Shaping a nanobody against an Aeromonas caviae repeat protein

The starting design is a 122-residue nanobody that sits against the helices and loops of a tetratricopeptide repeat protein from Aeromonas caviae, possibly a single domain of it.

Target: MAKAVTWYLKVAEQGGAEMKKMMLPPLLAVLLVSVFFPEPAKAEVTFGDAMQAEQGDAQAQFKLGLMHYNGEGWPQDFKQAFAWFRKAAEQGHATAQHNLGVFYAKGQGVPQDYQQAYALFSVAAANGYADAVTNRDILATRLTPAQLVEAQALATQYFERSWPK

Starting nanobody: QVQLVESGGGVVQAGGSLRLSCAASGSISNILFYAWYRQAPGNVRRLVAAISSRSDSTNYEDSVRGRFTISRDNAENTVSLQMNSLKPEDTAIYYCNVLFIGTADNPGSSSWGQGTQVTVSS

Modelled complex:
Amino acid sequence: MAKAVTWYLKVAEQGGAEMKKMMLPPLLAVLLVSVFFPEPAKAEVTFGDAMQAEQGDAQAQFKLGLMHYNGEGWPQDFKQAFAWFRKAAEQGHATAQHNLGVFYAKGQGVPQDYQQAYALFSVAAANGYADAVTNRDILATRLTPAQLVEAQALATQYFERSWPK
Amino acid sequence: QVQLVESGGGVVQAGGSLRLSCAASGSISNILFYAWYRQAPGNVRRLVAAISSRSDSTNYEDSVRGRFTISRDNAENTVSLQMNSLKPEDTAIYYCNVLFIGTADNPGSSSWGQGTQVTVSS
């Protein structure tokens, strides 16, 4: 994914302004797909992690989300992955916030919603997941000015931990 | 709705061995961990050992590490506890436990066997 994106950017830059116009919409789609993969981490949930997740530990809840997302050693289930990532994200877990943004951007386990994705990438960046800035800015190009104002207001709600029910 | 049937308890002299077994039946597909707990008289129930339902990941209480070995047989839906070098302080009721994976709306849950007595005499 990263190599394909790098190659695509090089071709677009070498092709000049007209080639950039022809290639940038596919590049935006590729970038969304490329950066929307959750961080590949060891997803093995230990007994301690399972107990800590039930006690509300955000990192343990994030690991349960990864277990469901990856499908390694456990059946893949995007709805469960979303639900566990949301629990961690509501507690300020930046990588979980980024991964929720990915789910909304791609419509995985939840209907696609670019305003939600923008808001979640914004709060993830503010909480220390800096790579979400690129994703946020890409989504801004897909929103009308009115939608962008709404998405920015939603990002403020997420940052203040006033999560929609 | 899982049923757990324990066996293998008994009386043994210090330094001896026992093997506990637990057969699981019913709704077993969402089991995340198998575990053994024990409860000595006048004490709370405490974890002894746990094993992942799908990997070789294990966890042991410090006092039993190196002496006890938890294992599972997925074809038979059983979990076992091999207890070696038994000491009088290992005397307790041993409980088989399964931990089910939870959802965002419903926390994970446990099911317990009825327990089996292990008595280690001096």

Numbering runs sequentially along each chain, not by an antibody scheme. In the binder's CDR1, Leu32 rests on target Met67 and Trp74, and Phe33 on Thr46, Phe47 and Ala50. Framework Leu47 and CDR2 Ala50 also meet the target's Phe47, while CDR2 reaches target Glu44 and Trp74. CDR3 extends from target His68 across to Lys87. Every structure here is computed, and every effect on binding is a judgment from a modelled interface, not a measurement. Swaps always name binder residues.

What would you expect from tyrosine in place of Ala50 and leucine in place of Arg54? The alanine lies against target Phe47, the arginine against Gly73 and Trp74. Expect weaker binding, likely. No reliable pose emerges. Tyrosine may crowd Phe47, or the arginine may be missed, but the effects cannot be separated.

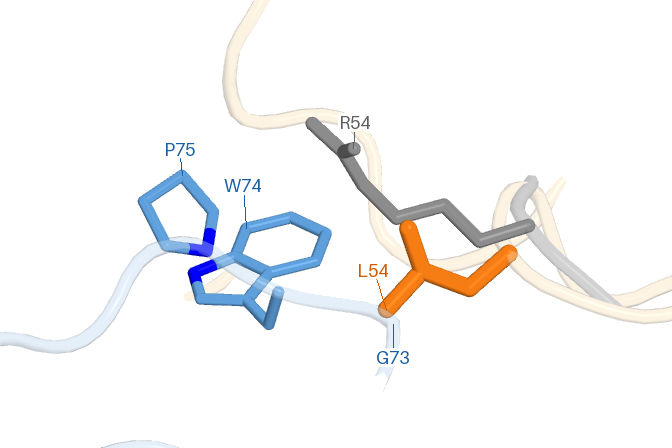
Leucine in place of Arg54, overlaid on the earlier pose near Gly73, Trp74 and Pro75, with the old side chain gray, the new one orange and target residues blue. Here and below, any dashes link polar atoms that lie close in one sampled model; the text follows the consensus of the predictions, so the two can differ.

Does phenylalanine in place of Leu99, which only grazes target Phe47, Ala50 and Met51, compromise binding? No, it is predicted to roughly match the starting design, which remains the running best. The ring settles against target Met51 and Glu54, so there seems to be room but little to gain.

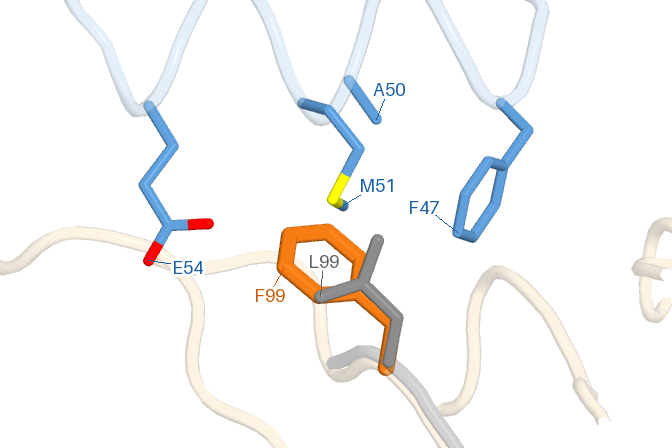
Phenylalanine in place of Leu99, with target Phe47, Ala50, Met51 and Glu54.

Is a design with leucine in place of Gly108, whose backbone hydrogen-bonds to target Glu54, predicted to be the better binder? Yes, and it becomes the running best. Leucine lies against target Ala50 and Trp84, probably covering greasy surface that glycine cannot. Elsewhere in CDR3, Pro107 meets target Trp84, Ile101 meets Gln80, and the Gly102 backbone hydrogen-bonds to Gln80, while Thr103 and Ala104 lose some packing.

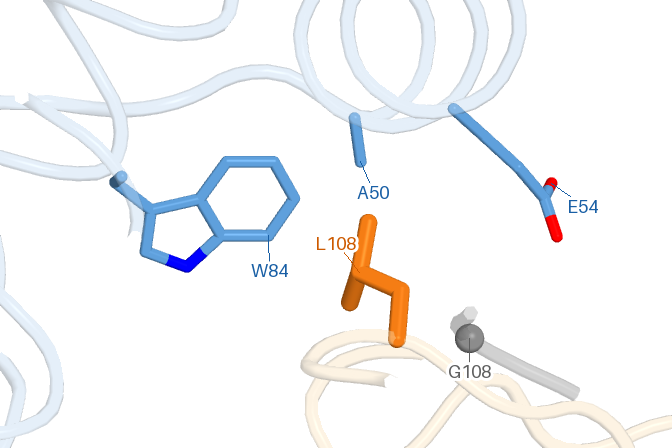
Leucine in place of Gly108, with target Ala50, Glu54 and Trp84.

Is it harmful or helpful to put tyrosine in place of Ser53, aspartate in place of Arg54 and leucine in place of Ile101? Ser53 skims target Trp74, Arg54 leans on it, and Ile101 touches His68, Trp74 and Gln80. Very harmful, the prediction says. The binder finds no dependable placement. Losing Arg54 again is suggestive, though any of the swaps could be responsible.

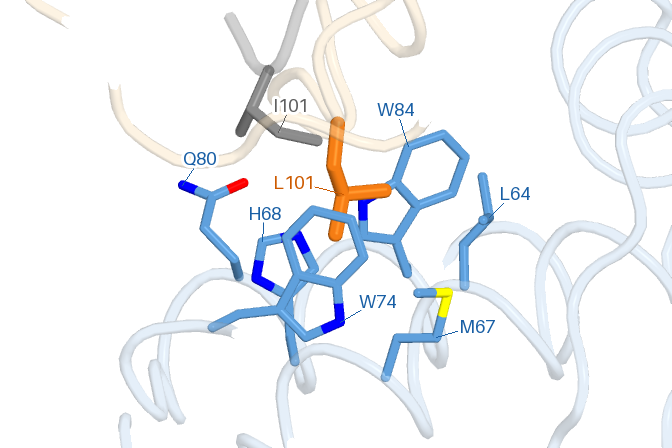
Leucine in place of Ile101, with target residues including His68, Trp74 and Gln80.

Can you tell whether glutamine in place of Ile31 and arginine in place of Ala50 compromise binding? Ile31 brushes target Trp74, and the alanine sits against target Phe47. Yes, predicted binding is badly compromised, and the pose is uncertain. Like tyrosine, arginine may be too large for position 50, but neither is tested alone.

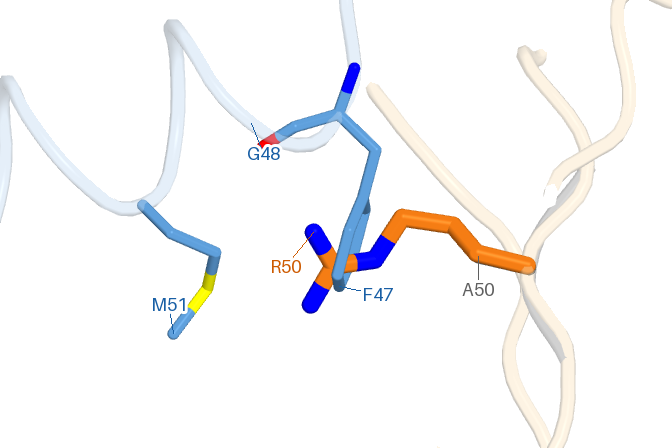
Arginine in place of binder Ala50, overlaid on the earlier pose near target Phe47, Gly48 and Met51.

What would you expect from glutamate in place of Arg54, which lies along target Trp74? Expect much weaker binding, with no convincing pose. This time the swap stands alone. Arginine's flat, positive tip suits an aromatic ring, and acidic target Glu44 is near this loop, so its shape and charge may both matter. That would also fit the leucine and aspartate designs.

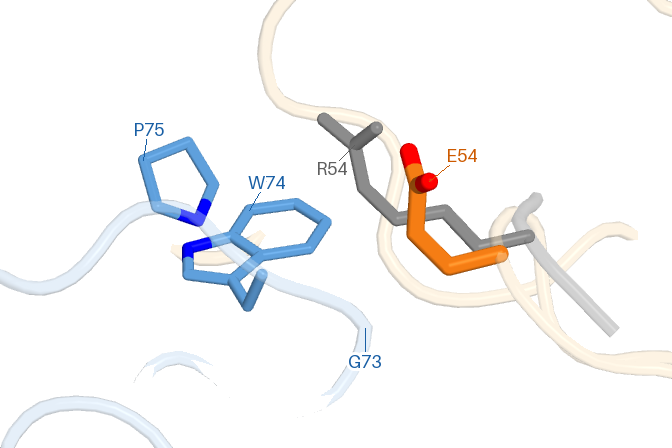
Glutamate in place of Arg54, with target Gly73, Trp74 and Pro75.

Do valine in place of Ile101 and tyrosine in place of Ala104 compromise binding? Ile101 contacts target His68, Trp74 and Gln80, while Ala104 hardly reaches Gln80 and Ala83. No, they are a predicted improvement, and both join the running best. Valine keeps the isoleucine's partners, and tyrosine lies against target Phe82 and Ala83. A snugger fit or the added ring could explain the gain.

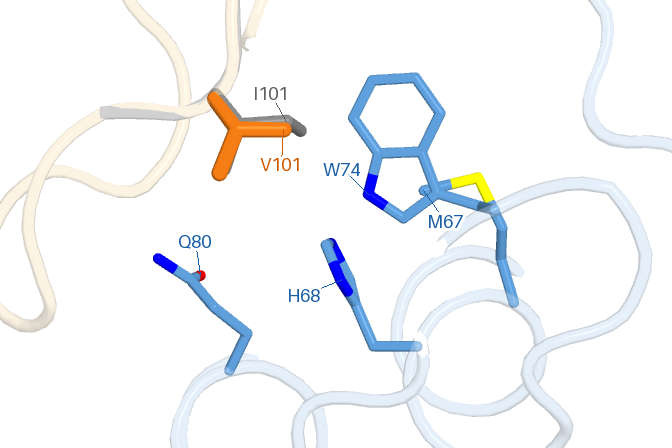
Valine in place of Ile101, with target Met67, His68, Trp74 and Gln80.

Is a design with threonine in place of Ile28 and arginine in place of both Ser109 and Ser110 predicted to be the better binder? None of the old residues has a lasting hold on the target. Yes, it is predicted better, and all three swaps carry forward. Arg110 forms a salt bridge with target Glu54, which Leu108 now also touches. Thr28 and Arg109 make no stable contact, so the charge pair is the likeliest cause, though it is not isolated.

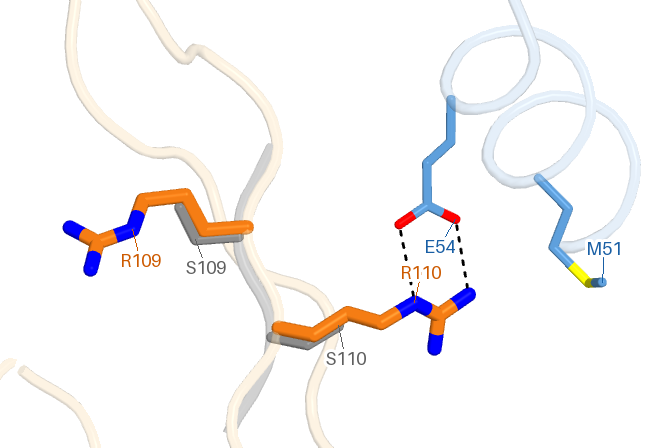
Arginines in place of Ser109 and Ser110, with target Met51 and Glu54.

Is it harmful or helpful to put arginine in place of Ser53, which skims target Trp74, and lysine in place of Arg110, the partner of target Glu54? Harmful, according to the prediction. Lysine keeps the salt bridge and adds contact with target Met51, binder Ala35 meets Phe47, and Arg53 finds no regular partner. These contacts do not explain the decline.

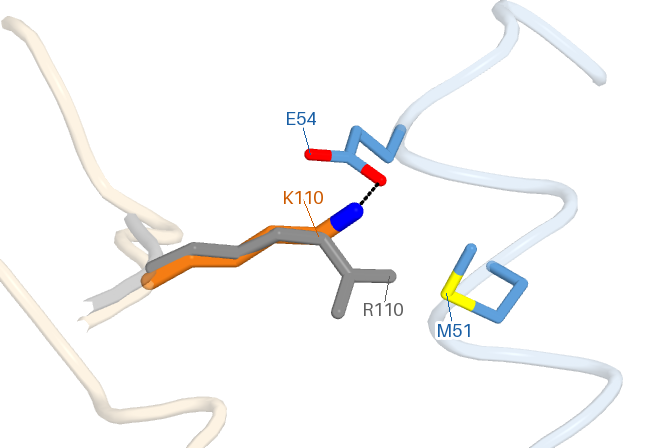
Lysine in place of Arg110, with target Met51 and Glu54.

Can you tell whether leucine in place of Ile31, which just brushes target Trp74, compromises binding? Yes, the predicted loss is large. Leucine brushes the same ring, and binder Ala35 gains contact with target Phe47, so the interface offers no explanation. Isoleucine may help shape CDR1, which would also fit the earlier design carrying glutamine here.

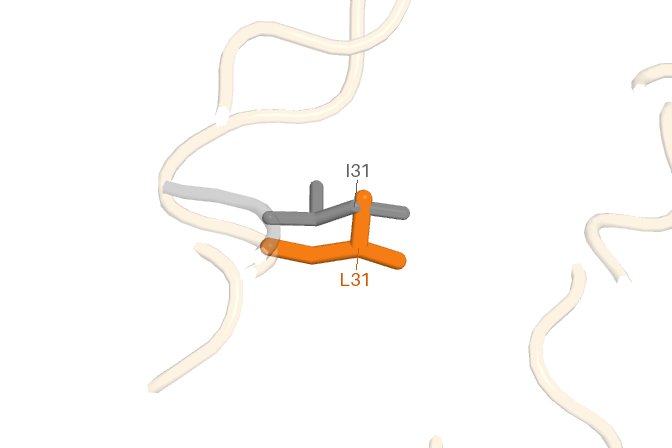
Leucine in place of Ile31, with no target residue near enough to draw.

What would you expect from serine in place of Tyr104 and glutamate in place of Pro107? In the running best, the tyrosine only grazes target Lys79, Gln80 and Ala83, and the proline rests on Trp84 and Lys87. Expect weaker binding, likely. Glu107 makes a salt bridge with target Lys87, and Asn106 and Leu108 gain contacts, but Ser104 loses touch. Val101 leaves target His68, and Gly102 loses its bond to Gln80. The new charge pair apparently cannot repay a rearranged loop.

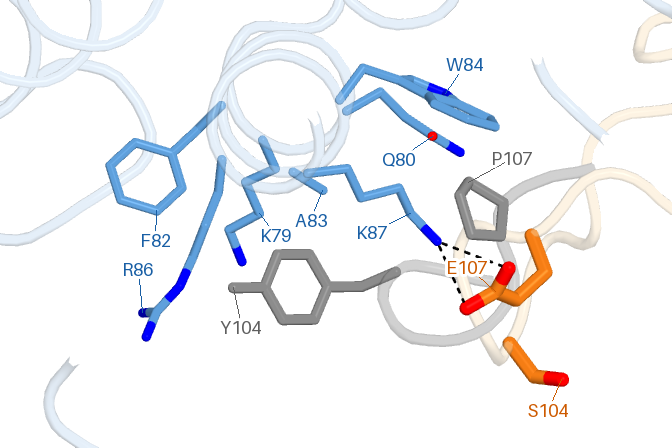
Glutamate in place of Pro107 and serine in place of Tyr104, with target residues including Gln80, Ala83, Trp84 and Lys87.

Do threonine in place of Asn30, tryptophan in place of Leu99 and proline in place of Gly102 compromise binding? Asn30 lightly touches target Trp74, Leu99 grazes Ala50 and Glu54, and the Gly102 backbone bonds to Gln80. Yes, severely, in the prediction. Thr30 changes little, Trp99 spreads over target Phe47, Ala50, Met51 and Glu54, and Pro102 meets Leu64 and Trp84, with a backbone bond to His68. Meanwhile binder Phe33, Val101 and Pro107 each lose packing. Added bulk or a stiffer backbone may displace better contacts.

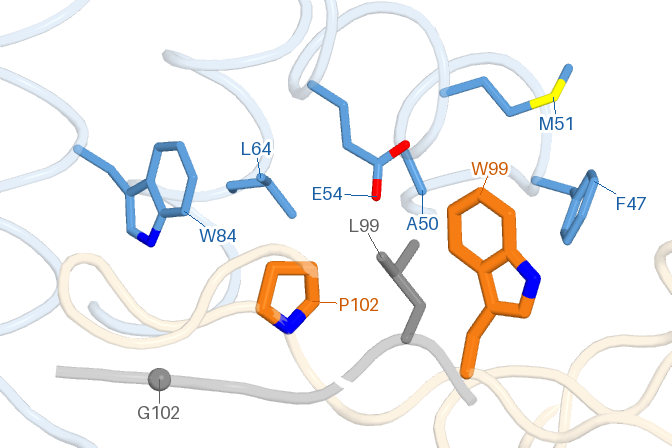
Tryptophan in place of Leu99 and proline in place of Gly102, with target residues including Phe47, Met51, Leu64 and Trp84.

Is a design with glycine in place of Tyr104 and glutamate in place of Arg110 predicted to be the better binder? The tyrosine skims target Lys79, Gln80 and Ala83, and the arginine pairs with Glu54. No, it is predicted far worse. Neither new residue holds the target, though Leu108 gains contact with Leu64. Glu110 probably repels target Glu54, and glycine may loosen the loop.

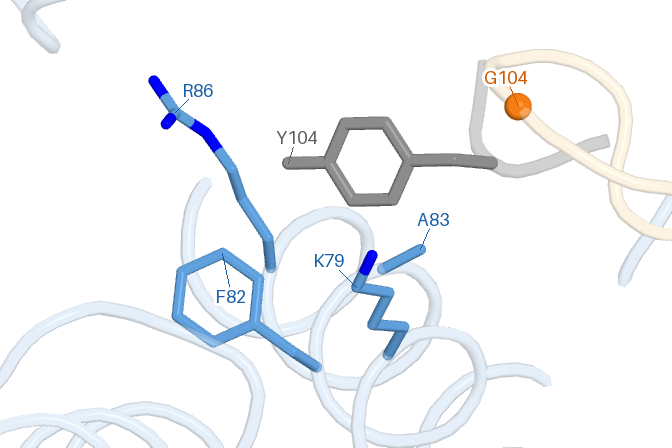
Glycine in place of Tyr104, with target Lys79, Phe82, Ala83 and Arg86.

Is it harmful or helpful to put histidine in place of Asn59, alanine in place of Val101 and methionine in place of Pro107? Asn59 grazes target Phe47, Val101 fits against His68, Trp74 and Gln80, and Pro107 rests on Trp84 and Lys87. Harmful, by the model's account. His59 presses closer to Phe47, and Met107 adds target Ala83 to the proline's partners, but Ala101 scarcely reaches its neighbours. An underfilled site or the loss of proline's rigidity could be the cost.

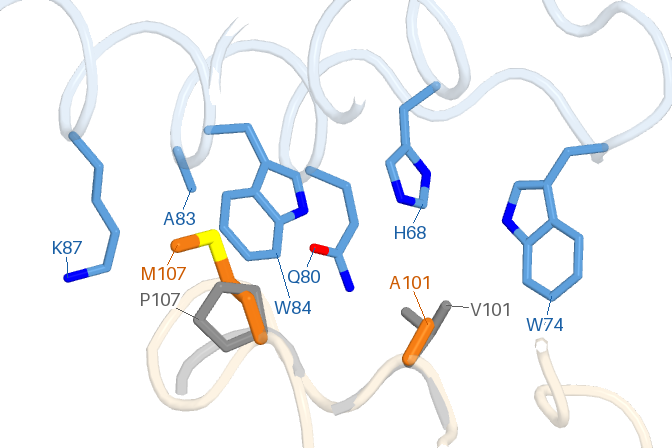
Methionine in place of Pro107 and alanine in place of Val101, with target His68, Trp74, Gln80, Ala83, Trp84 and Lys87.

Can you tell whether proline in place of Ser52, which hydrogen-bonds to target Glu44, compromises binding? No, predicted binding is about the same, and the running best stays. Proline gives up the bond, but new packing may compensate: binder Ala35 on target Phe47, Arg54 on Pro75 and Arg110 on Glu54.

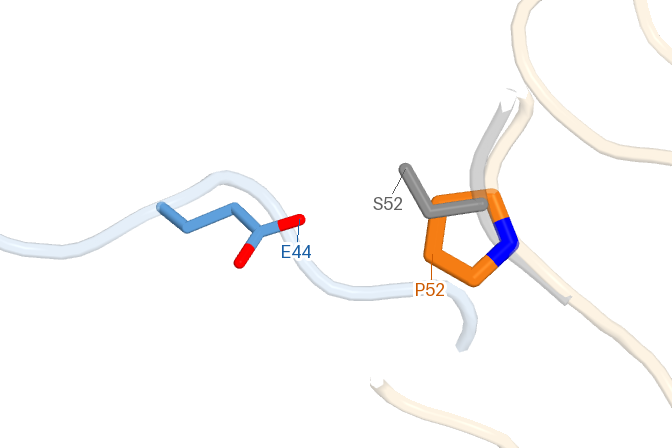
Proline in place of Ser52, with target Glu44.

The best design overall carries Thr28, Val101, Tyr104, Leu108, Arg109 and Arg110. It is predicted to bind far better than the start, with moderate confidence in the modelled interface.

Final nanobody: QVQLVESGGGVVQAGGSLRLSCAASGSTSNILFYAWYRQAPGNVRRLVAAISSRSDSTNYEDSVRGRFTISRDNAENTVSLQMNSLKPEDTAIYYCNVLFVGTYDNPLRRSWGQGTQVTVSS

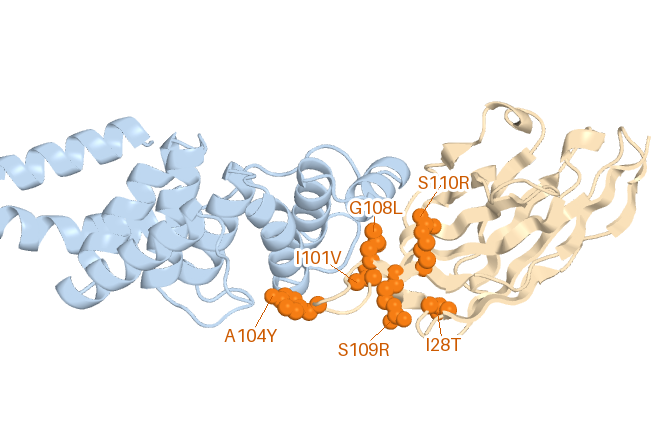
The final complex, with the target pale blue, the binder pale orange and side chains that differ from the start as orange spheres.

For this target, the predictions favor nonpolar side chains over its exposed rings. Binder Leu32 covers target Met67 and Trp74, while Phe33, Leu47 and a small residue at 50 meet target Phe47. In CDR3, they favor valine or isoleucine at 101 against target His68, Trp74 and Gln80, glycine at 102 bonding to Gln80, and proline at 107 and leucine at 108 on Trp84. Leu108 is the only gain traced to a single swap. Tyrosine at 104 accompanies the better designs, although its contact is light.

The predictions also favor positive charge facing the target's glutamates: binder Arg54, which in the final model lies on Trp74 and forms a salt bridge with Glu44, and Arg110 opposite Glu54. Ser55 and the replaceable Ser52 add hydrogen bonds to Glu44. The clearest things to avoid are glutamate at 54 and leucine in place of Ile31. Bulk at 50, acid at 110, alanine at 101 and replacements for Gly102 or Pro107 are also disfavored, though only tested alongside other swaps.